The surface this nanobody covers on TsaE, a tRNA threonylcarbamoyladenosine biosynthesis protein from Bacteroidota, consists of two helices and nearby loops. It offers a small hydrophobic patch among polar side chains, several of them glutamates.

Target sequence: MEWIFSLENIEEAAGALLQHTGSTGVIAFYGQMGAGKTTFIKTLCQVLGTEDWVNSPSFALVNEYLSSEGIPIYHFDFYRIKNIQEALDMGCTEYFETPGTLSLVEWPELITSLLPPDTWRATLEVLPSGERKLTVSRG

Starting nanobody: QLQLVESGGGLVQAGGSMRLSCAASGTNLSLPWGWHRQAPGKQRELVAKITVLYEKYDDSVKGRFTISRDNTKNTVYLQMNSLKVEDTAVYYCAARPFGSDGDPYWGQGTQVTVSS

Predicted complex (target, then binder):
């Protein structure tokens, strides 16, 4: 499944992703720095009706949100980890395995082996036009 | 600069209906709209909000109020039916642009007064 979007219609792209993947489970985001992964993840949270940040404890590797329907949403950013053990130590697999929650993962490359087999893979590319191309597959 | 302007408020008898509008200028972007209200001596509270997937209502207004939007006019609406004296408040529209970390933008407010 593919979507092409810009800031003008990012809401529709986020809505379409959630209609395709559902609003629970794990979605891992790939793409180069500056492709807009963080902006897109924040948009997903807003489309799900989140009010405010629920802060994570140590290192800010995970930010927690609550959807309007009471579904916990976890935003992981593994950009700064040095090795997979740091992700294990903060308990990311427990988050991924918790039913009825949504995990949105940036920079999943160092923790690929920890991702559930039913993880959605979302890739963001910057097109020559300046638009973004979102490609989603299950994996 | 994003600006939000409410309209449609005024005086109405209990049991009546009223429709509020809020128009955004300074952007072509879709917005995650919210309606809030502040009664005298009370804190501002969420009344309703809408996105592409979602409408949410405060329990006190469910079944009586309906939020809707028109993306071609960059406008959000609040249809208020079966109004009660307790609905008397200043009503504000609000939005935080998608993907933004900043504070929400707020309109100036429109007064709704429900008389018995």
């Amino acid at each position: 499944m593919e979507w092409i979007f810009s800031l003008e219609n990012i809401e529709e792209a986020a809505g379409a992703l959630l209609q395709h993947t559902g609003s629970t489970g794990v979605i891992a985001f790939y793409g180069q720095m500056g492709a807009g992964k963080t902006t897109f993840i924040k948009t997903l949270c807003q489309v799900l009706g989140t009010e405010d940040w629920v802060n994570s404890p140590s290192f800010a590797l995970v930010n927690e949100y609550l959807s309007s329907e009471g579904i916990p949403i976890y935003h992981f950013d593994f950009y700064r980890i040095k090795n997979i053990q740091e992700a294990l130590d903060m308990g990311c697999t427990e988050y991924f395995e918790t039913p009825g929650t949504l995990s949105l993962v940036e920079w999943p490359e160092l923790i690929t082996s920890l991702l559930p087999p039913d993880t959605w893979r979302a890739t963001l590319e910057v097109l020559p036009s300046g638009e973004r191309k979102l490609t989603v597959s299950r994996g | 600069q994003l600006q939000l302007v409410e309209s449609g408020g005024g005086l109405v008898q209990a049991g009546g209906s009223m429709r509020l509008s809020c128009a955004a200028s300074g952007t072509n972007l879709s917005l995650p709209w919210g309606w809030h209200r502040q009664a005298p001596g009370k804190q501002r509270e969420l009344v309703a909000k809408i996105t592409v997937l979602y409408e949410k209502y405060d329990d006190s207004v469910k079944g009586r109020f309906t939020i809707s939007r028109d993306n071609t006019k960059n406008t959000v609406y609040l249809q208020m039916n079966s109004l009660k004296v307790e609905d008397t408040a200043v009503y504000y529209c609000a939005a935080r642009p998608f993907g933004s970390d900043g504070d929400p933008y707020w309109g100036q407010g429109t007064q709704v007064t429900v008389s018995s």

Residues are numbered sequentially along each chain, not by an antibody scheme. Each variant is built on the best design so far, the incumbent. All structures and outcomes here are model predictions, untested by experiment.

## Variant 1: CDR1 and CDR3

Do P32→L and F98→Y bring a predicted gain in affinity?

Result: Yes, a large one, and this variant becomes the incumbent. L32 rests against target Q46, which proline only grazed. Y98 keeps phenylalanine's contacts with target E11, T43, Q46 and V47, while its hydroxyl adds a hydrogen bond to E11. Binder S30 trades its own E11 bond for a backbone bond with target L7. Either mutation could drive the gain.

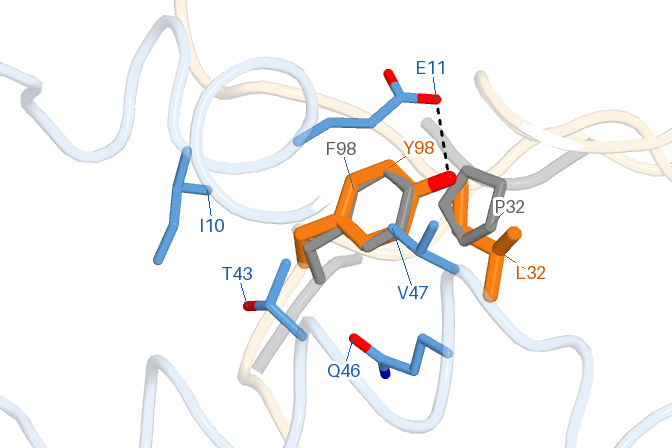
F98→Y and P32→L near target E11 and Q46, with old side chains gray, new ones orange and target residues blue. Only one of the repeated predictions is pictured each time, with dashes for its possible hydrogen bonds; the description keeps to bonds found in a majority of the models.

## Variant 2: Trimming side chains

Does predicted binding rise after L29→G and Y98→F?

Result: No, it falls. In CDR1, glycine gives up most of leucine's contact with target L7. Phenylalanine keeps the ring's contacts but cannot hydrogen-bond to target E11. Both losses plausibly contribute.

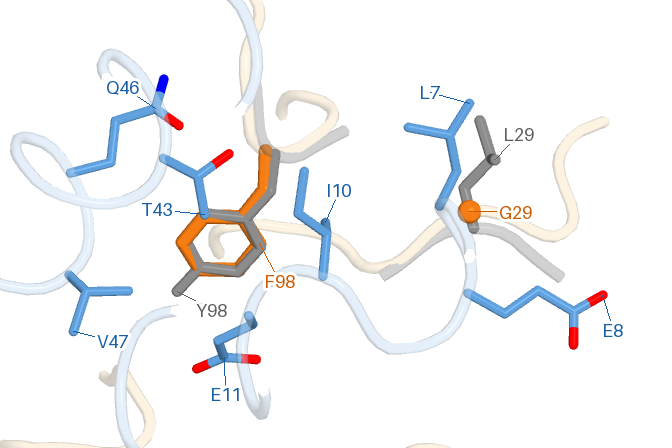
Y98→F and L29→G near target L7, E8 and E11.

## Variant 3: CDR2 and CDR3

Where do T51→S and G99→Q leave modelled binding relative to the incumbent?

Result: Far behind. Serine preserves threonine's hydrogen bond to the backbone of target V47. Glutamine reaches target L7 and K42 but loses glycine's backbone bonds to T43 and Q46, suggesting that a side chain here displaces CDR3.

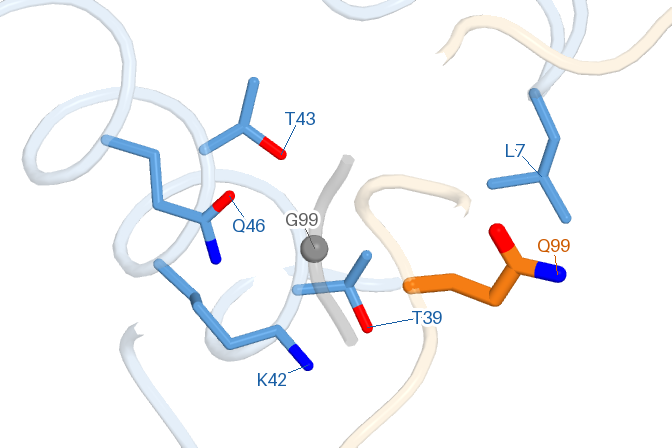
G99→Q near target L7, K42, T43 and Q46.

## Variant 4: One larger, one smaller

Are S30→Y and L53→V expected to improve affinity?

Result: No, predicted affinity drops sharply. Tyrosine shifts the CDR1 backbone bond from target L7 to E8 and lies against N9 and E12. In CDR2, the shorter valine retains target V47 but loses L18, probably leaving the hydrophobic patch less well covered.

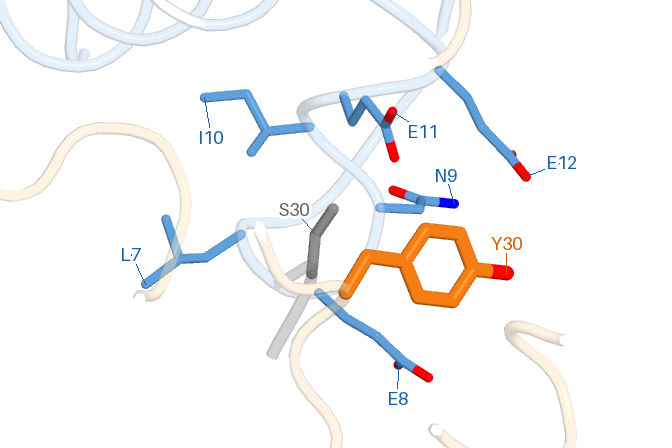
S30→Y beside target L7 through E12.

## Variant 5: Opposite charges

Does computed binding rise with N28→R and T51→E?

Result: No, it falls steeply, and the nanobody cannot be placed reliably. In the incumbent, N28 touches target E8 and T51 bonds to the backbone of target V47. Glutamate cannot donate a hydrogen bond as threonine does, which may be part of the problem.

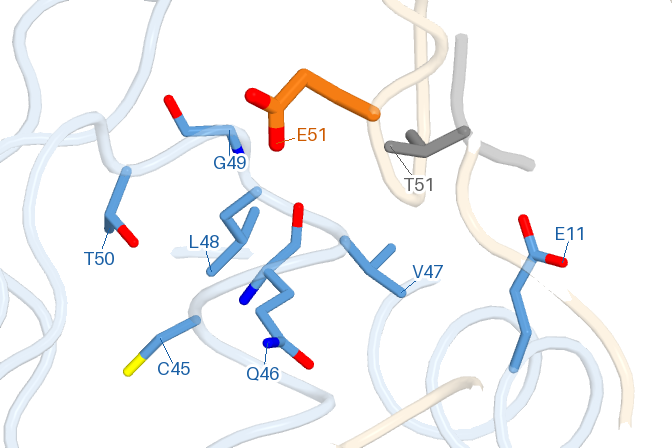
T51→E overlaid on the incumbent's pose, near target Q46 and V47.

## Variant 6: All three loops

Where does a variant with N28→S, Y54→V and Y98→I stand in predicted binding?

Result: About level, so the incumbent stays. Isoleucine loses the hydrogen bond to target E11 but still touches E11, T43 and Q46. Valine drops CDR2's bond to target G49. New bonds from binder S28 to target E8, and binder K49 to target G49, may compensate.

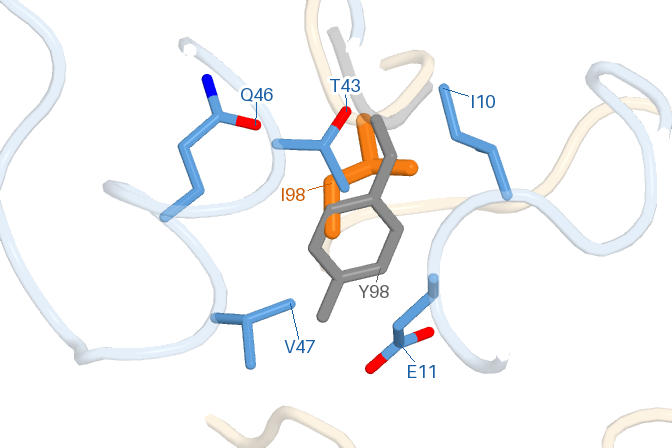
Y98→I among target E11, T43 and Q46.

## Variant 7: Two tyrosines and a glycine

Do Y54→M, Y98→R and G99→S increase modelled affinity?

Result: No, they greatly reduce it, and no dependable complex emerges. Arginine might seem a good partner for target E11, but the ring it replaces also covers T43 and nonpolar V47. Serine may also crowd the close backbone approach that glycine allows.

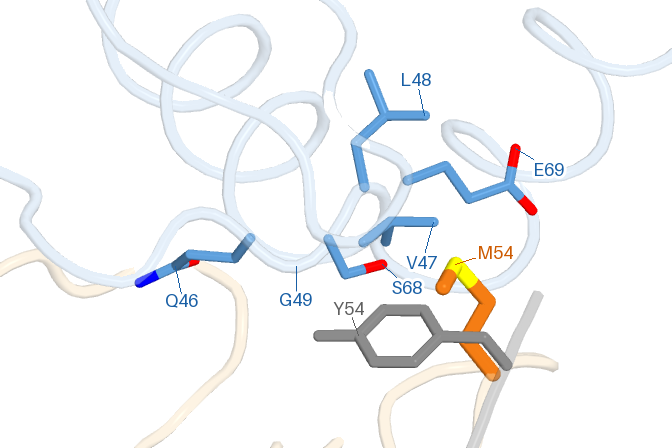
Y54→M overlaid on the incumbent's pose, near target G49 and S68.

## Variant 8: Two serines

Does predicted binding rise after S30→K and S100→L?

Result: No, it falls a long way. Lysine touches target E11, but CDR1's backbone bond to target L7 disappears. In CDR3, leucine meets L7 while losing serine's backbone bond to target Q46. The new contacts seem poor substitutes for those bonds.

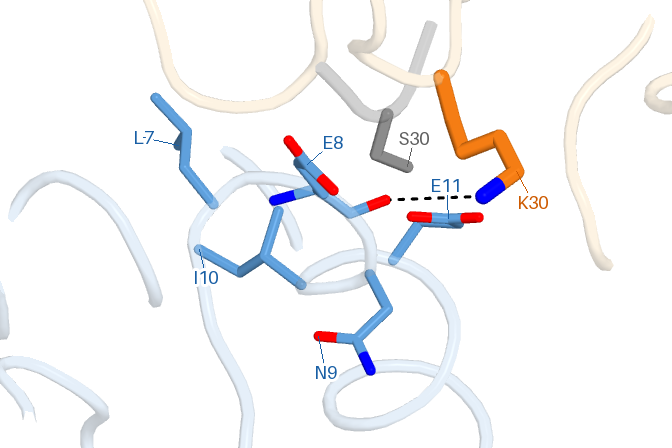
S30→K near target L7, E8 and E11.

## Variant 9: Three aspartates

How does predicted binding with N28→D, L32→D and Y98→D compare with the incumbent's?

Result: Far behind, with the binding geometry unresolved. The replaced residues contact target E8, Q46 and E11, so the likely costs are repulsion from the glutamates and lost packing around Q46.

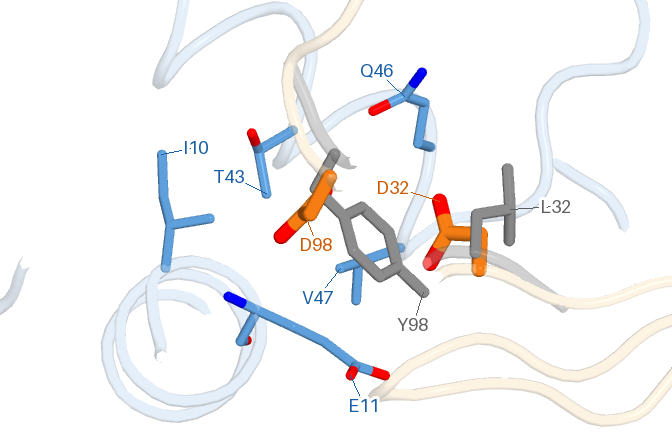
Y98→D and L32→D overlaid on the incumbent's pose, near target E11 and Q46.

## Variant 10: Within CDR3

Do R96→Y and G99→A yield a computed affinity gain?

Result: No, a large loss, with no trustworthy placement. R96 only brushes target Q46, whereas G99 bonds to T43 and Q46 through its backbone. Even a methyl group may be too much there, though replacing arginine could also reshape the loop.

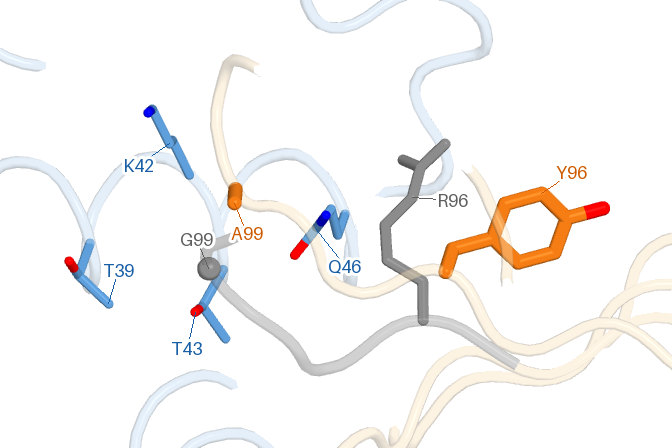
G99→A and R96→Y overlaid on the incumbent's pose, near target T43 and Q46.

## Variant 11: Larger side chains

Does modelled binding rise with L32→Y, L53→F and G99→Q?

Result: No, it drops heavily, and the pose is uncertain. Aromatic rings may not fit where the leucines meet target Q46, L18 and V47. However, G99→Q also appears in variant 3, so the rings need not be responsible.

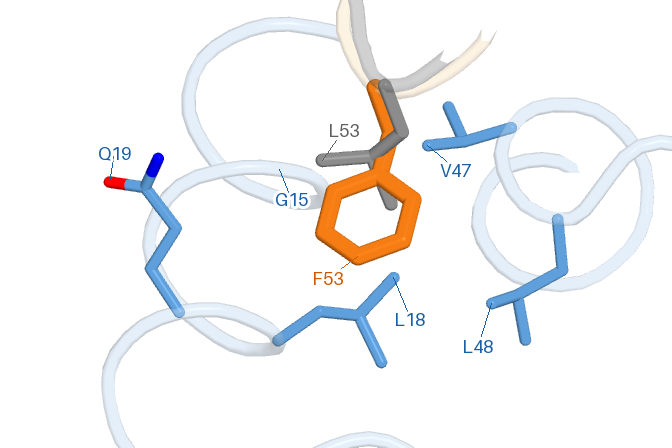
L53→F near target G15, L18, Q19 and V47.

## Variant 12: Branched side chains

Where do Y54→V and Y98→I alone stand in predicted binding?

Result: Roughly level with the incumbent, which remains. Both tyrosine hydrogen bonds go, and binder K49 again bonds to target G49. The tie in variant 6 therefore does not require S28, and position 98 need not be aromatic, at least alongside V54.

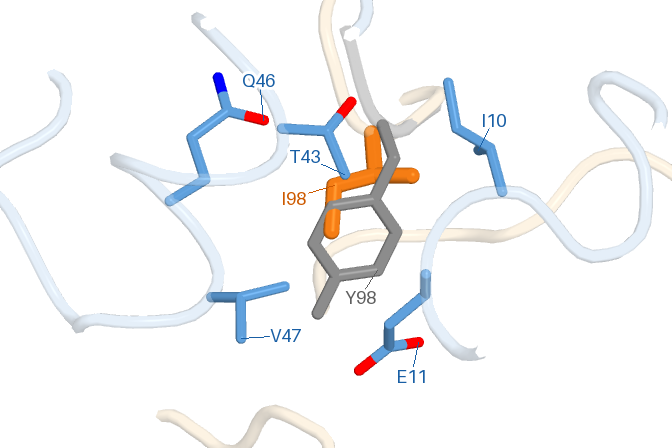
Y98→I near target E11, T43, Q46 and V47.

## Variant 13: Proline and alanine

Are N28→P and T51→A predicted to strengthen affinity?

Result: No, they weaken it greatly in the model. Proline still contacts target E8, but alanine has no hydroxyl to bond with the V47 backbone. Binder V52, R69 and Y98 also lose their polar links to target E11, while S30 gains one, suggesting a wider shift.

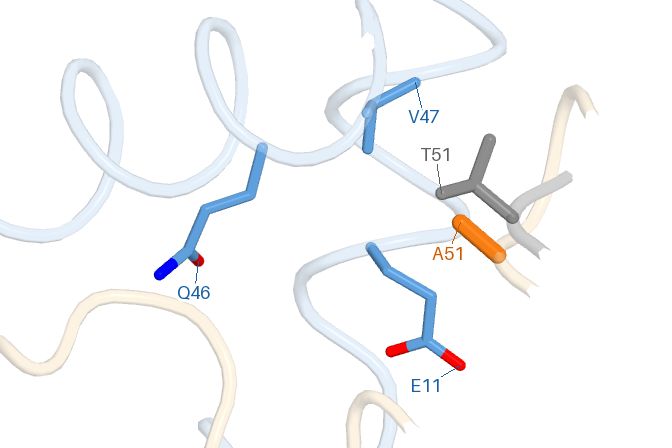
T51→A near target E11, Q46 and V47.

## Variant 14: Leucine and two rings

Does expected binding rise after T51→L, K56→F and P97→Y?

Result: No, it falls sharply, leaving no credible docking arrangement. The mutations remove the hydroxyl that bonds to target V47 and the charge that pairs with target E51. P97 hardly contacts the target but may shape CDR3. These effects cannot be separated here.

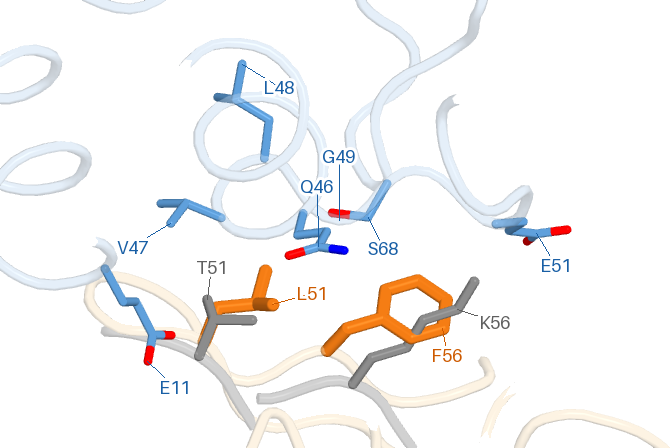
T51→L and K56→F near target V47, E51 and S68.

## Variant 15: Valines and a glutamate

Where do Y54→V, K56→V and G102→E put predicted binding?

Result: Ahead, making this the new incumbent. The contacts do not explain why. Both CDR2 valines only skim the surface, giving up the hydrogen bond to target G49 and the salt bridge to target E51. Binder K49 gains contact with target G49, and position 102 in CDR3 has no steady partner before or after.

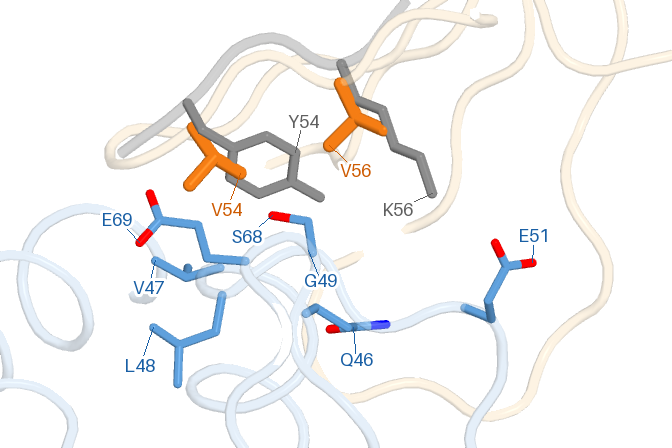
Y54→V and K56→V near target G49, E51 and S68.

## Variant 16: Two hydroxyl groups

Do T51→N and Y98→F improve computed affinity?

Result: No, they reduce it. Asparagine bonds to the backbones of target Q46 and V47, but phenylalanine loses the E11 bond and V47 contact, and binder L53 leaves target L18. Y98→F also accompanies the decline in variant 2, though it is never tested alone.

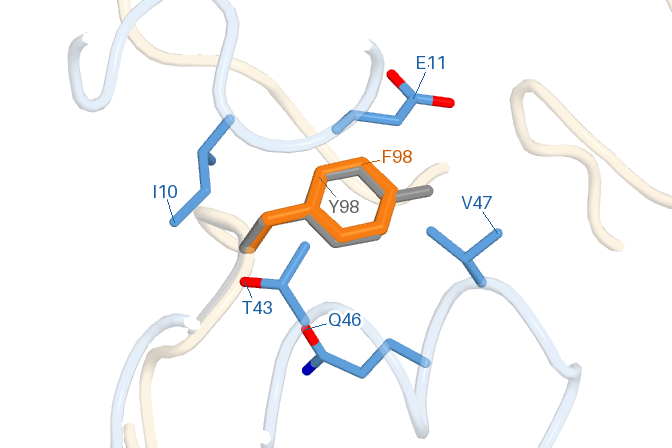
Y98→F near target E11, T43, Q46 and V47.

## What this target wants

The best design is variant 15, which carries P32→L, Y54→V, K56→V, F98→Y and G102→E. It has a confidently modelled interface and is predicted to bind far better than the start.

Final nanobody: QLQLVESGGGLVQAGGSMRLSCAASGTNLSLLWGWHRQAPGKQRELVAKITVLVEVYDDSVKGRFTISRDNTKNTVYLQMNSLKVEDTAVYYCAARPYGSDEDPYWGQGTQVTVSS

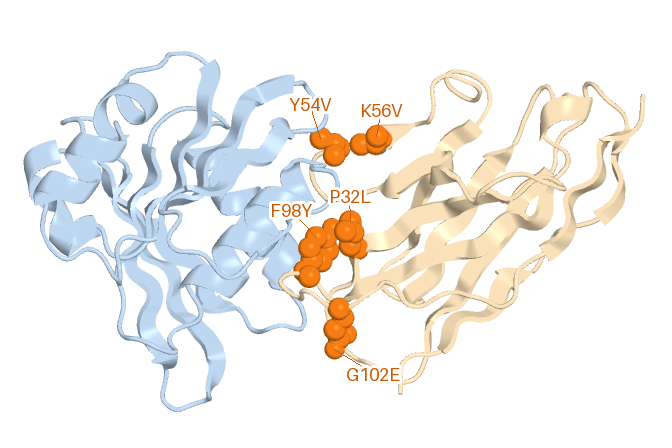
The final complex, with the target pale blue, the binder pale orange and side chains that differ from the start as orange spheres.

The predictions favor a binder centered on target E11, Q46 and V47. Tyrosine at binder position 98 touches all three, and joins the V52 backbone and framework R69 in holding E11. Isoleucine is tolerated there alongside V54. Leucines at binder positions 29, 32 and 53 cover target L7, Q46 and the L18/V47 patch, respectively.

They also favor preserving backbone hydrogen bonds: binder S30 to target L7, the hydroxyl of binder T51 to target V47, and binder G99 to target T43 and Q46. By contrast, the ring at position 54 and the charge at 56 appear dispensable.

The changes to avoid are side chains at 99, bulk at 30, replacements for T51 or L53, and charge at 98. Each is tested only alongside other mutations, so these remain inferred preferences.